# Mutating a nanobody against pyridoxamine 5'-phosphate oxidase

The target is pyridoxamine 5'-phosphate oxidase from *Novispirillum itersonii*.

Target sequence: MSDLPAIRPPILPLSDAVLSFIASCGSIRLASRTAAFRPIAARGLSVVVADRSSGLLRVCVSTPGCRPLLEAVQDSGTLAVALSQPLTHRSLQIKGRDAVLTGIQPEDRDQIDRLRRIMALDLRELGYDTSLTDSFWKAAEDPLTGITFTAAALFDQTPGPAAGSAIDGRTGPSLP

Starting nanobody, numbered sequentially along the chain: EVQLVESGGGLVQAGGSLRLSCVASGITLSKKSIAWYRQPPGNERDWVATIFRSKTFYADSVKGRFTVSRDNAKNTLYLQMNSLEPEDTATYYCWDFSKKIWGQGTLVTVSS

Modelled complex:
Amino acid sequence: MSDLPAIRPPILPLSDAVLSFIASCGSIRLASRTAAFRPIAARGLSVVVADRSSGLLRVCVSTPGCRPLLEAVQDSGTLAVALSQPLTHRSLQIKGRDAVLTGIQPEDRDQIDRLRRIMALDLRELGYDTSLTDSFWKAAEDPLTGITFTAAALFDQTPGPAAGSAIDGRTGPSLP
Amino acid sequence: EVQLVESGGGLVQAGGSLRLSCVASGITLSKKSIAWYRQPPGNERDWVATIFRSKTFYADSVKGRFTVSRDNAKNTLYLQMNSLEPEDTATYYCWDFSKKIWGQGTLVTVSS
Repeated sequence: MSDLPAIRPPILPLSDAVLSFIASCGSIRLASRTAAFRPIAARGLSVVVADRSSGLLRVCVSTPGCRPLLEAVQDSGTLAVALSQPLTHRSLQIKGRDAVLTGIQPEDRDQIDRLRRIMALDLRELGYDTSLTDSFWKAAEDPLTGITFTAAALFDQTPGPAAGSAIDGRTGPSLP
Repeated sequence: EVQLVESGGGLVQAGGSLRLSCVASGITLSKKSIAWYRQPPGNERDWVATIFRSKTFYADSVKGRFTVSRDNAKNTLYLQMNSLEPEDTATYYCWDFSKKIWGQGTLVTVSS
């Protein structure tokens, strides 16, 4: 057990299927902690691939709306990202490491627009008024910050017998 | 009092190089995620590069041409800009994400 070679933190390879699932999730919840281990949570606006070969992802958040989270990330470099599709309940948790505050790029704004459209379609299919999330999406008009991080582990969070199980990055989370 | 002071801007021909400096006081740059942003004339500020500890990150538009670095002894951030294009014309700023503090800016003009 203690005889393993010095282990570099792994880069978790993410398949096209997993990346496509991530890109389709309109529900993005973020968590980090301060240096004093106090948890901080916030809502994200988008997740994109920042550099596939390095295993880097980027979440985009409202700067004024997420200041405590941004400070916690700068303190600890930690980030967890919970993603779900409201229509199917398929859900995934990404444990990130080496999280760093960056800016955003046009791709981040394009993805926000895409997710707003996906969420509207999902709400309509579920019988809800599609305007229910309008106040949330107005956060995209704020100054925005990126959090760039390495995806270190994936966990299936779809309700069911596999919930909480680690995923190897080749297949997406379970179907409900 | 926290201050960020940019310098090194000027007029340069396309294809040329320029090095910008940002001297900080009131904060320790080695302990912060610090970035370069730029504001082209008549446009919003755009992110250029970030450095934190030994890690660097670049906007796609500058990757391979610009290098961000830091001298901890001088508490100074640098931006080395090579292969400059007219689209790089902007006022360049230092930025501390956690303190929301901008520097005064330094103007870079790239002539075609």

All structures and binding changes here are computed predictions, untested by experiment.

## The edge of CDR3

The first mutant, S98K, is predicted to bind far worse than the starting nanobody, which remains the working design. Binder Ser98 only grazes target Glu71 and Gln74, and the lysine finds no lasting partner. The nanobody also shifts, with its Phe97 leaving target Thr145 and settling against Gln74. A long, charged side chain may be hard to fit here without disturbing its neighbours.

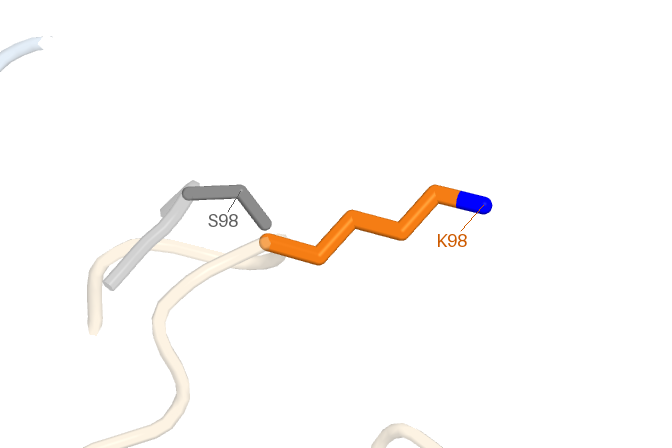
S98K with the old binder laid onto the new pose, the old side chain gray and the new one orange; target residues, blue in other close-ups, are too distant to be drawn. Throughout, dashed lines are the polar contacts of just the one model drawn; a bond that most other predictions lack is treated as absent in the text.

## CDR1 and CDR2 along the target's Val100–Thr102 strand

Together, S33W and F57Y are predicted to impair binding severely. In the working design, Ser33 of CDR1 hydrogen-bonds to the backbone of target Leu101, while Phe57 of CDR2 lies across target Val100, Thr102 and Thr148. The mutant cannot be placed reliably on the target. Swapping a small hydroxyl for an indole is a plausible cause, but the two mutations cannot be judged separately.

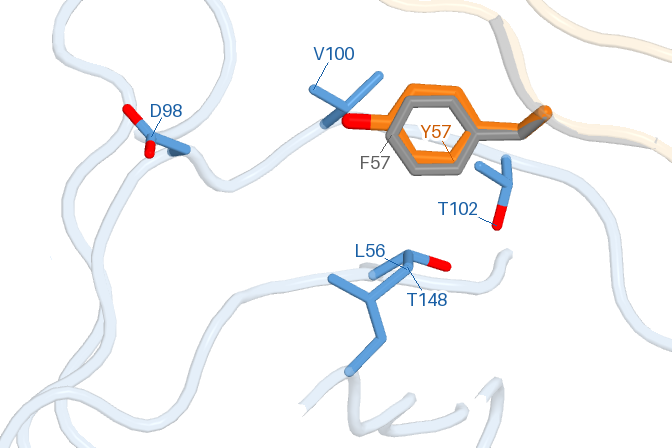
F57Y laid onto the earlier pose, with target Leu56, Asp98, Val100, Thr102 and Thr148.

Predicted affinity is also much lower for T50L with D96Y. Binder Thr50, in CDR2, rests against target Thr102, whereas Asp96, in CDR3, just brushes target Gln74. With both enlarged, no convincing complex emerges, and either could be responsible.

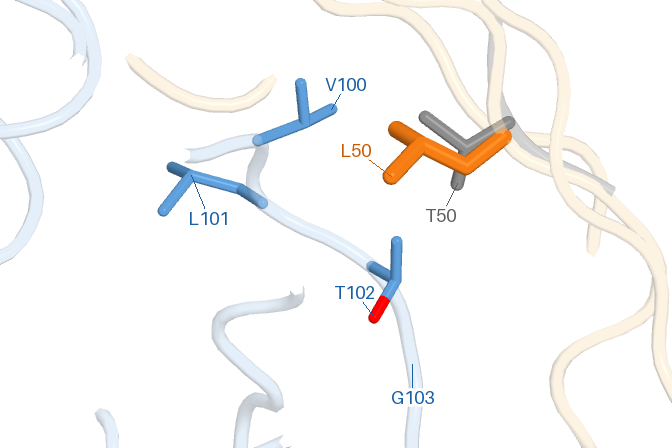
T50L superimposed on the earlier pose, beside target Val100 through Gly103.

The CDR1 pair K32L and S33F is predicted to bind far worse. Binder Lys32 has only a glancing contact with target Gln74, but replacing Ser33 removes the hydroxyl that can bond to the target's Leu101 backbone. The mutant's placement is uncertain. Suspicion again falls on an aromatic ring at position 33, though K32L may contribute.

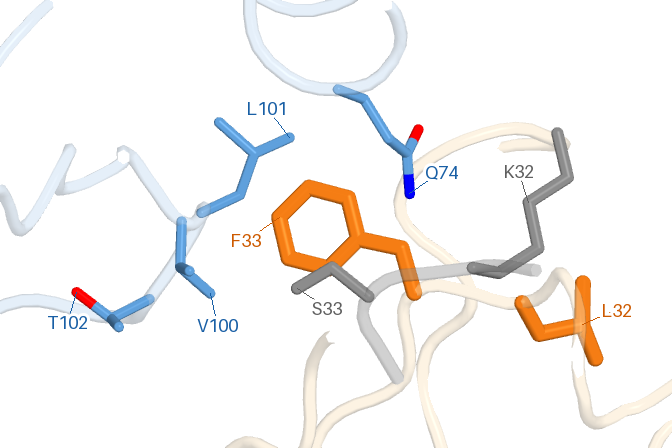
S33F and K32L laid onto the earlier pose, with target Gln74, Val100, Leu101 and Thr102.

On its own, T50K sharply lowers predicted affinity. The compact threonine against target Thr102 becomes a long, charged residue, and the nanobody no longer has a well-defined position. There is probably little room for lysine so close to the strand.

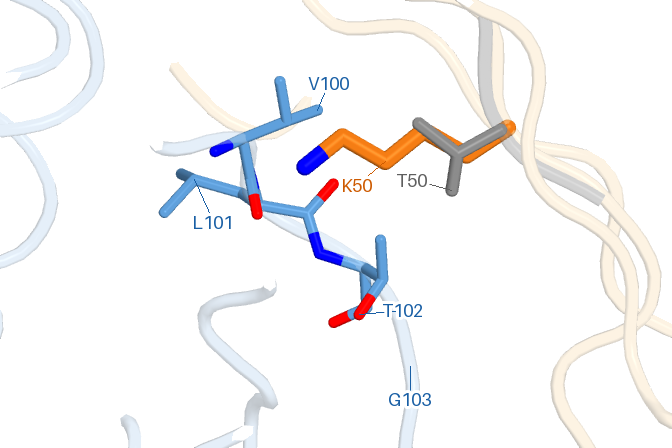
T50K overlaid on the earlier pose, next to target Val100 through Gly103.

The T50V mutant is likewise predicted to bind much worse, and it yields no dependable binding geometry. Valine is nearly threonine's shape, with a methyl in place of the hydroxyl, so it ought to manage the same contact with target Thr102. Size alone therefore seems insufficient to explain this position, and the hydroxyl probably matters.

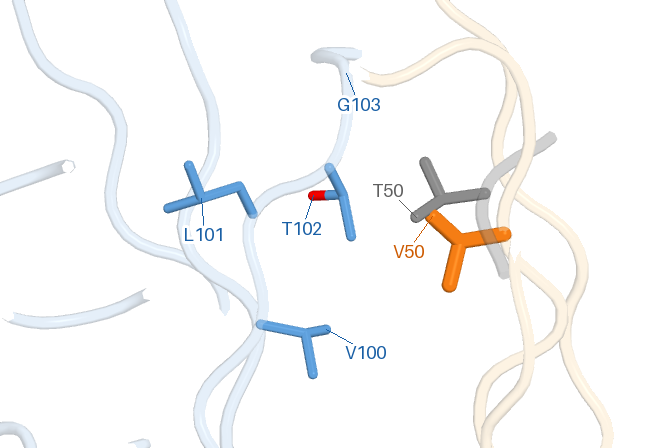
T50V with target Val100, Leu101, Thr102 and Gly103.

With T50I, predicted affinity again falls steeply. Isoleucine keeps the branching of the threonine that meets target Thr102, but adds bulk and lacks the hydroxyl, and the complex is left unresolved. Extra hydrophobic surface appears to be no substitute. The working design is still the starting sequence.

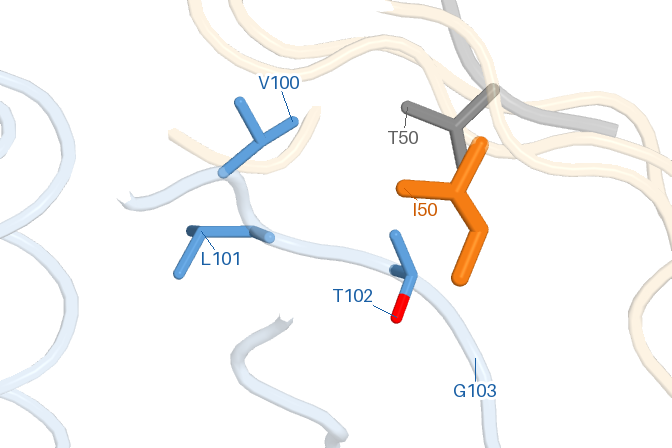
T50I laid onto the earlier pose, alongside target Val100 through Gly103.

## Contacts near target Leu56 and Arg67

Combining F57H with K100R is predicted to improve binding, and both mutations enter the working design. Binder His57 keeps the phenylalanine's contacts with target Val100, Thr102 and Thr148 and also reaches Leu56. Nearby, binder Lys55 gains contact with target Val100. In CDR3, Arg100 sits against target Arg67 just as the lysine did, so positive charges remain close together. The visible gains are in CDR2, suggesting that a smaller, more polar ring suits this mixed surface of aliphatic and threonine side chains. Still, neither mutation is tested alone, so the credit belongs to the pair.

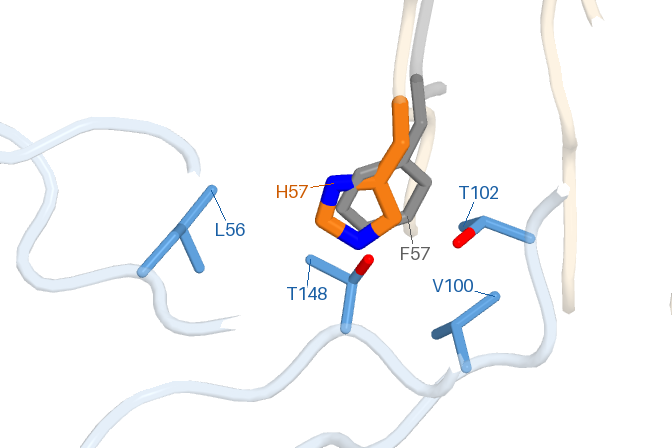
F57H among target Leu56, Val100, Thr102 and Thr148.

## Around target Leu101

Against this new working design, S33F with F97H is predicted to bind far worse. Binder Ser33 bonds to the backbone of target Leu101, and binder Phe97 covers Leu101 and Thr102. The mutant, which has no trustworthy docked arrangement, alters both the polar and the hydrophobic contact with this stretch. How much the histidine costs by itself is unknown.

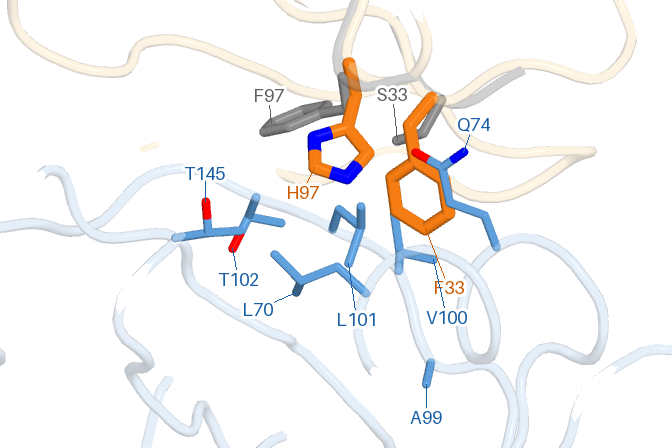
F97H and S33F laid onto the earlier pose, with target residues including Leu70, Gln74, Leu101, Thr102 and Thr145.

T50N is predicted to impair binding greatly. In the current working design, binder Thr50 is modelled with a hydrogen bond to the target's Leu101 backbone, which fits the earlier result with valine. Asparagine can hydrogen-bond too, yet the mutant finds no clear seat on the target. The site seems to need a polar group at threonine's particular reach and angle.

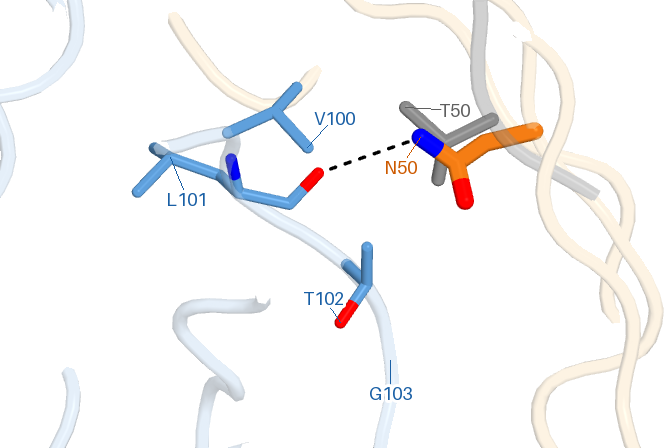
T50N beside target Val100 through Gly103.

Predicted affinity is far lower for S33M. Methionine cannot replace the serine's hydrogen bond to target Leu101, and the binding mode becomes uncertain. This mutation stands alone, showing that a larger side chain at position 33 can be enough to upset the model, as the tryptophan and phenylalanine mutants had suggested.

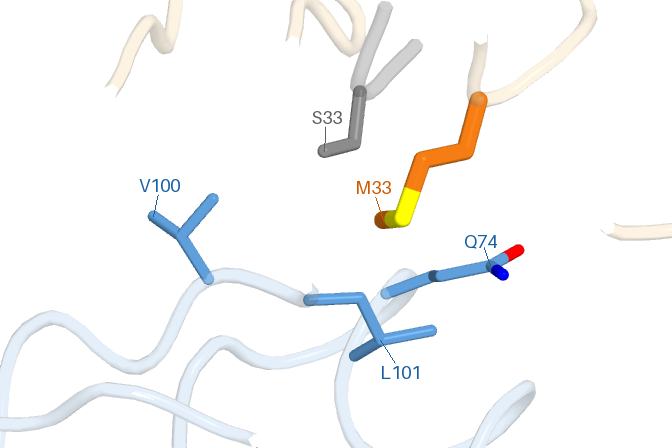
S33M with target Gln74, Val100 and Leu101.

## The CDR2 tip

K55I is predicted to bind better and is carried forward. In the working design, binder Lys55 lies against target Asp98 and Val100 and forms a salt bridge with the aspartate. Isoleucine gives up that bridge while touching both residues. Perhaps the ion pair is worth little once the flexible lysine has been immobilized and partly stripped of water, and a stiffer hydrophobic side chain makes a better neighbour for Val100.

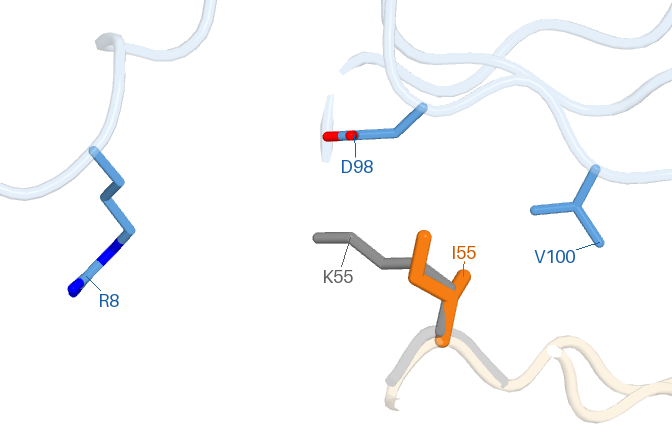
K55I with target Arg8, Asp98 and Val100.

For F52Y, predicted affinity is much lower, so the working design keeps Phe52. Both rings rest on target Val100, and the tyrosine adds a hydrogen bond to the backbone of target Gln74. These contacts do not explain the loss, but they do show that an extra modelled hydrogen bond need not raise predicted affinity.

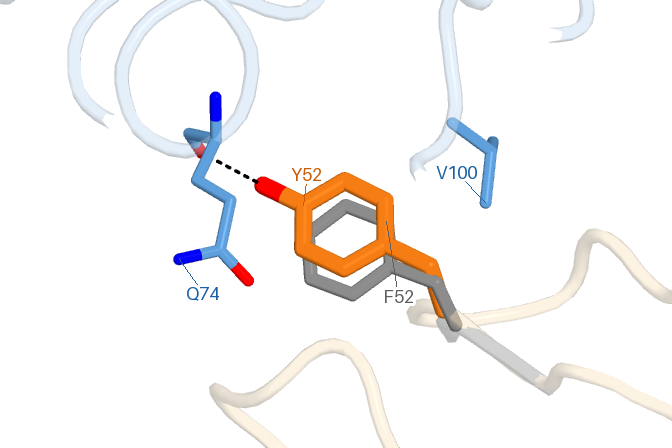
F52Y near target Gln74 and Val100.

## Positions 33 and 50, facing the strand

S33T gives higher predicted affinity and joins the working design. By this stage binder Ser33 no longer shows its backbone hydrogen bond and only skims target Gln74 and Val100. Threonine keeps those light contacts and adds a faint one with Leu101. Its methyl may fill a small gap that cannot hold methionine or an aromatic ring, although such slight contacts are thin evidence.

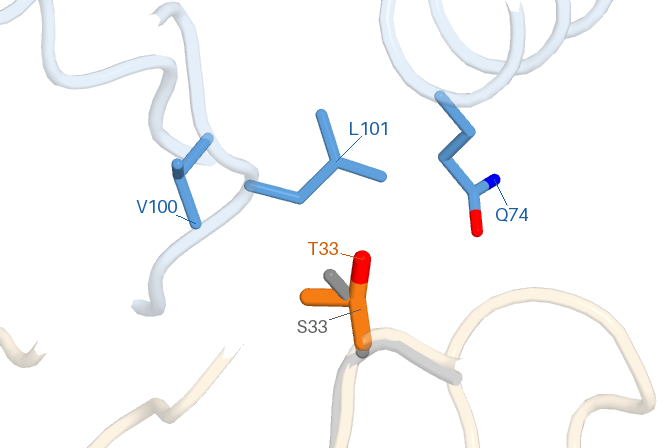
S33T beside target Gln74, Val100 and Leu101.

The double mutant T50R and R100F is predicted to bind far worse and is not kept. It removes binder Thr50's hydrogen bond to target Leu101, along with the positive charge that binder Arg100 holds near target Arg67. No reliable complex results. Given the other substitutions at position 50, T50R is the likelier cause, and any benefit from relieving the charge repulsion would be hidden.

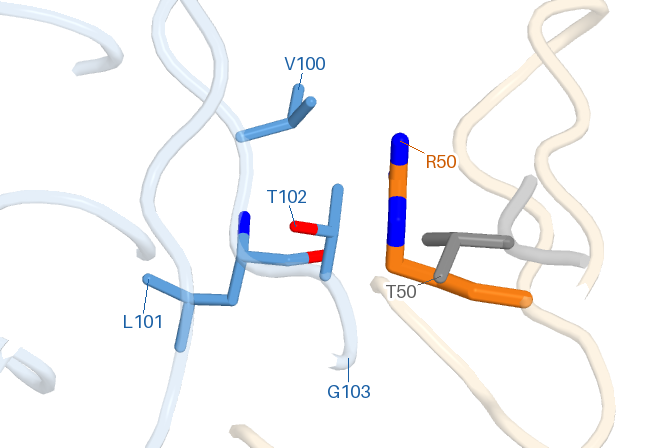
T50R laid onto the earlier pose, with target Val100 through Gly103.

## The whole interface

The best design carries S33T, K55I, F57H and K100R. Its predicted affinity is far higher than that of the starting nanobody, and its interface is modelled with confidence.

Final sequence: EVQLVESGGGLVQAGGSLRLSCVASGITLSKKTIAWYRQPPGNERDWVATIFRSITHYADSVKGRFTVSRDNAKNTLYLQMNSLEPEDTATYYCWDFSKRIWGQGTLVTVSS

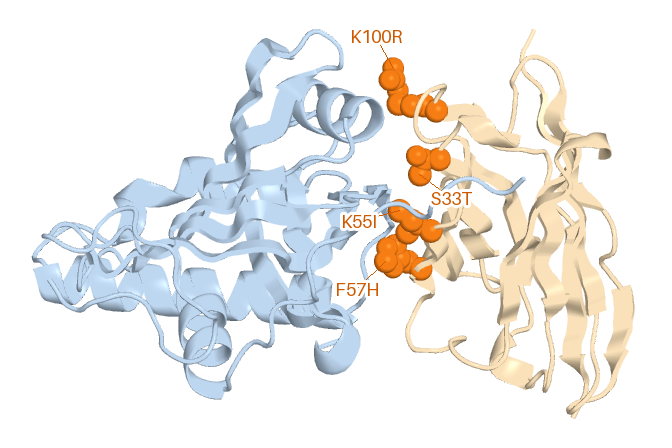
The final complex, with the target pale blue, the binder pale orange and the side chains that differ from the start as orange spheres.

The predictions favor a binder that fits closely along the target's Val100–Thr102 strand. Binder position 50 calls for threonine, whose hydroxyl can reach the Leu101 backbone, and position 33 for a small hydroxyl-bearing residue, preferably threonine. Around them, the favored packing comes from binder Phe52 and a hydrophobic Ile55 on target Val100, binder Phe97 on target Leu101 and Thr102, and a compact ring at position 57, where histidine is supported only in company with Arg100.

Further out, framework Trp47 contacts target Thr102, Gly103 and Gln105, and framework Asp60 makes a backbone hydrogen bond with Gln105, though neither is tested by mutation. Binder Ser98 makes a backbone hydrogen bond with target Gln74.

The predictions argue against replacing Thr50, even with a residue of similar shape or polarity, and against bulk at position 33, tyrosine at 52 or lysine at 98.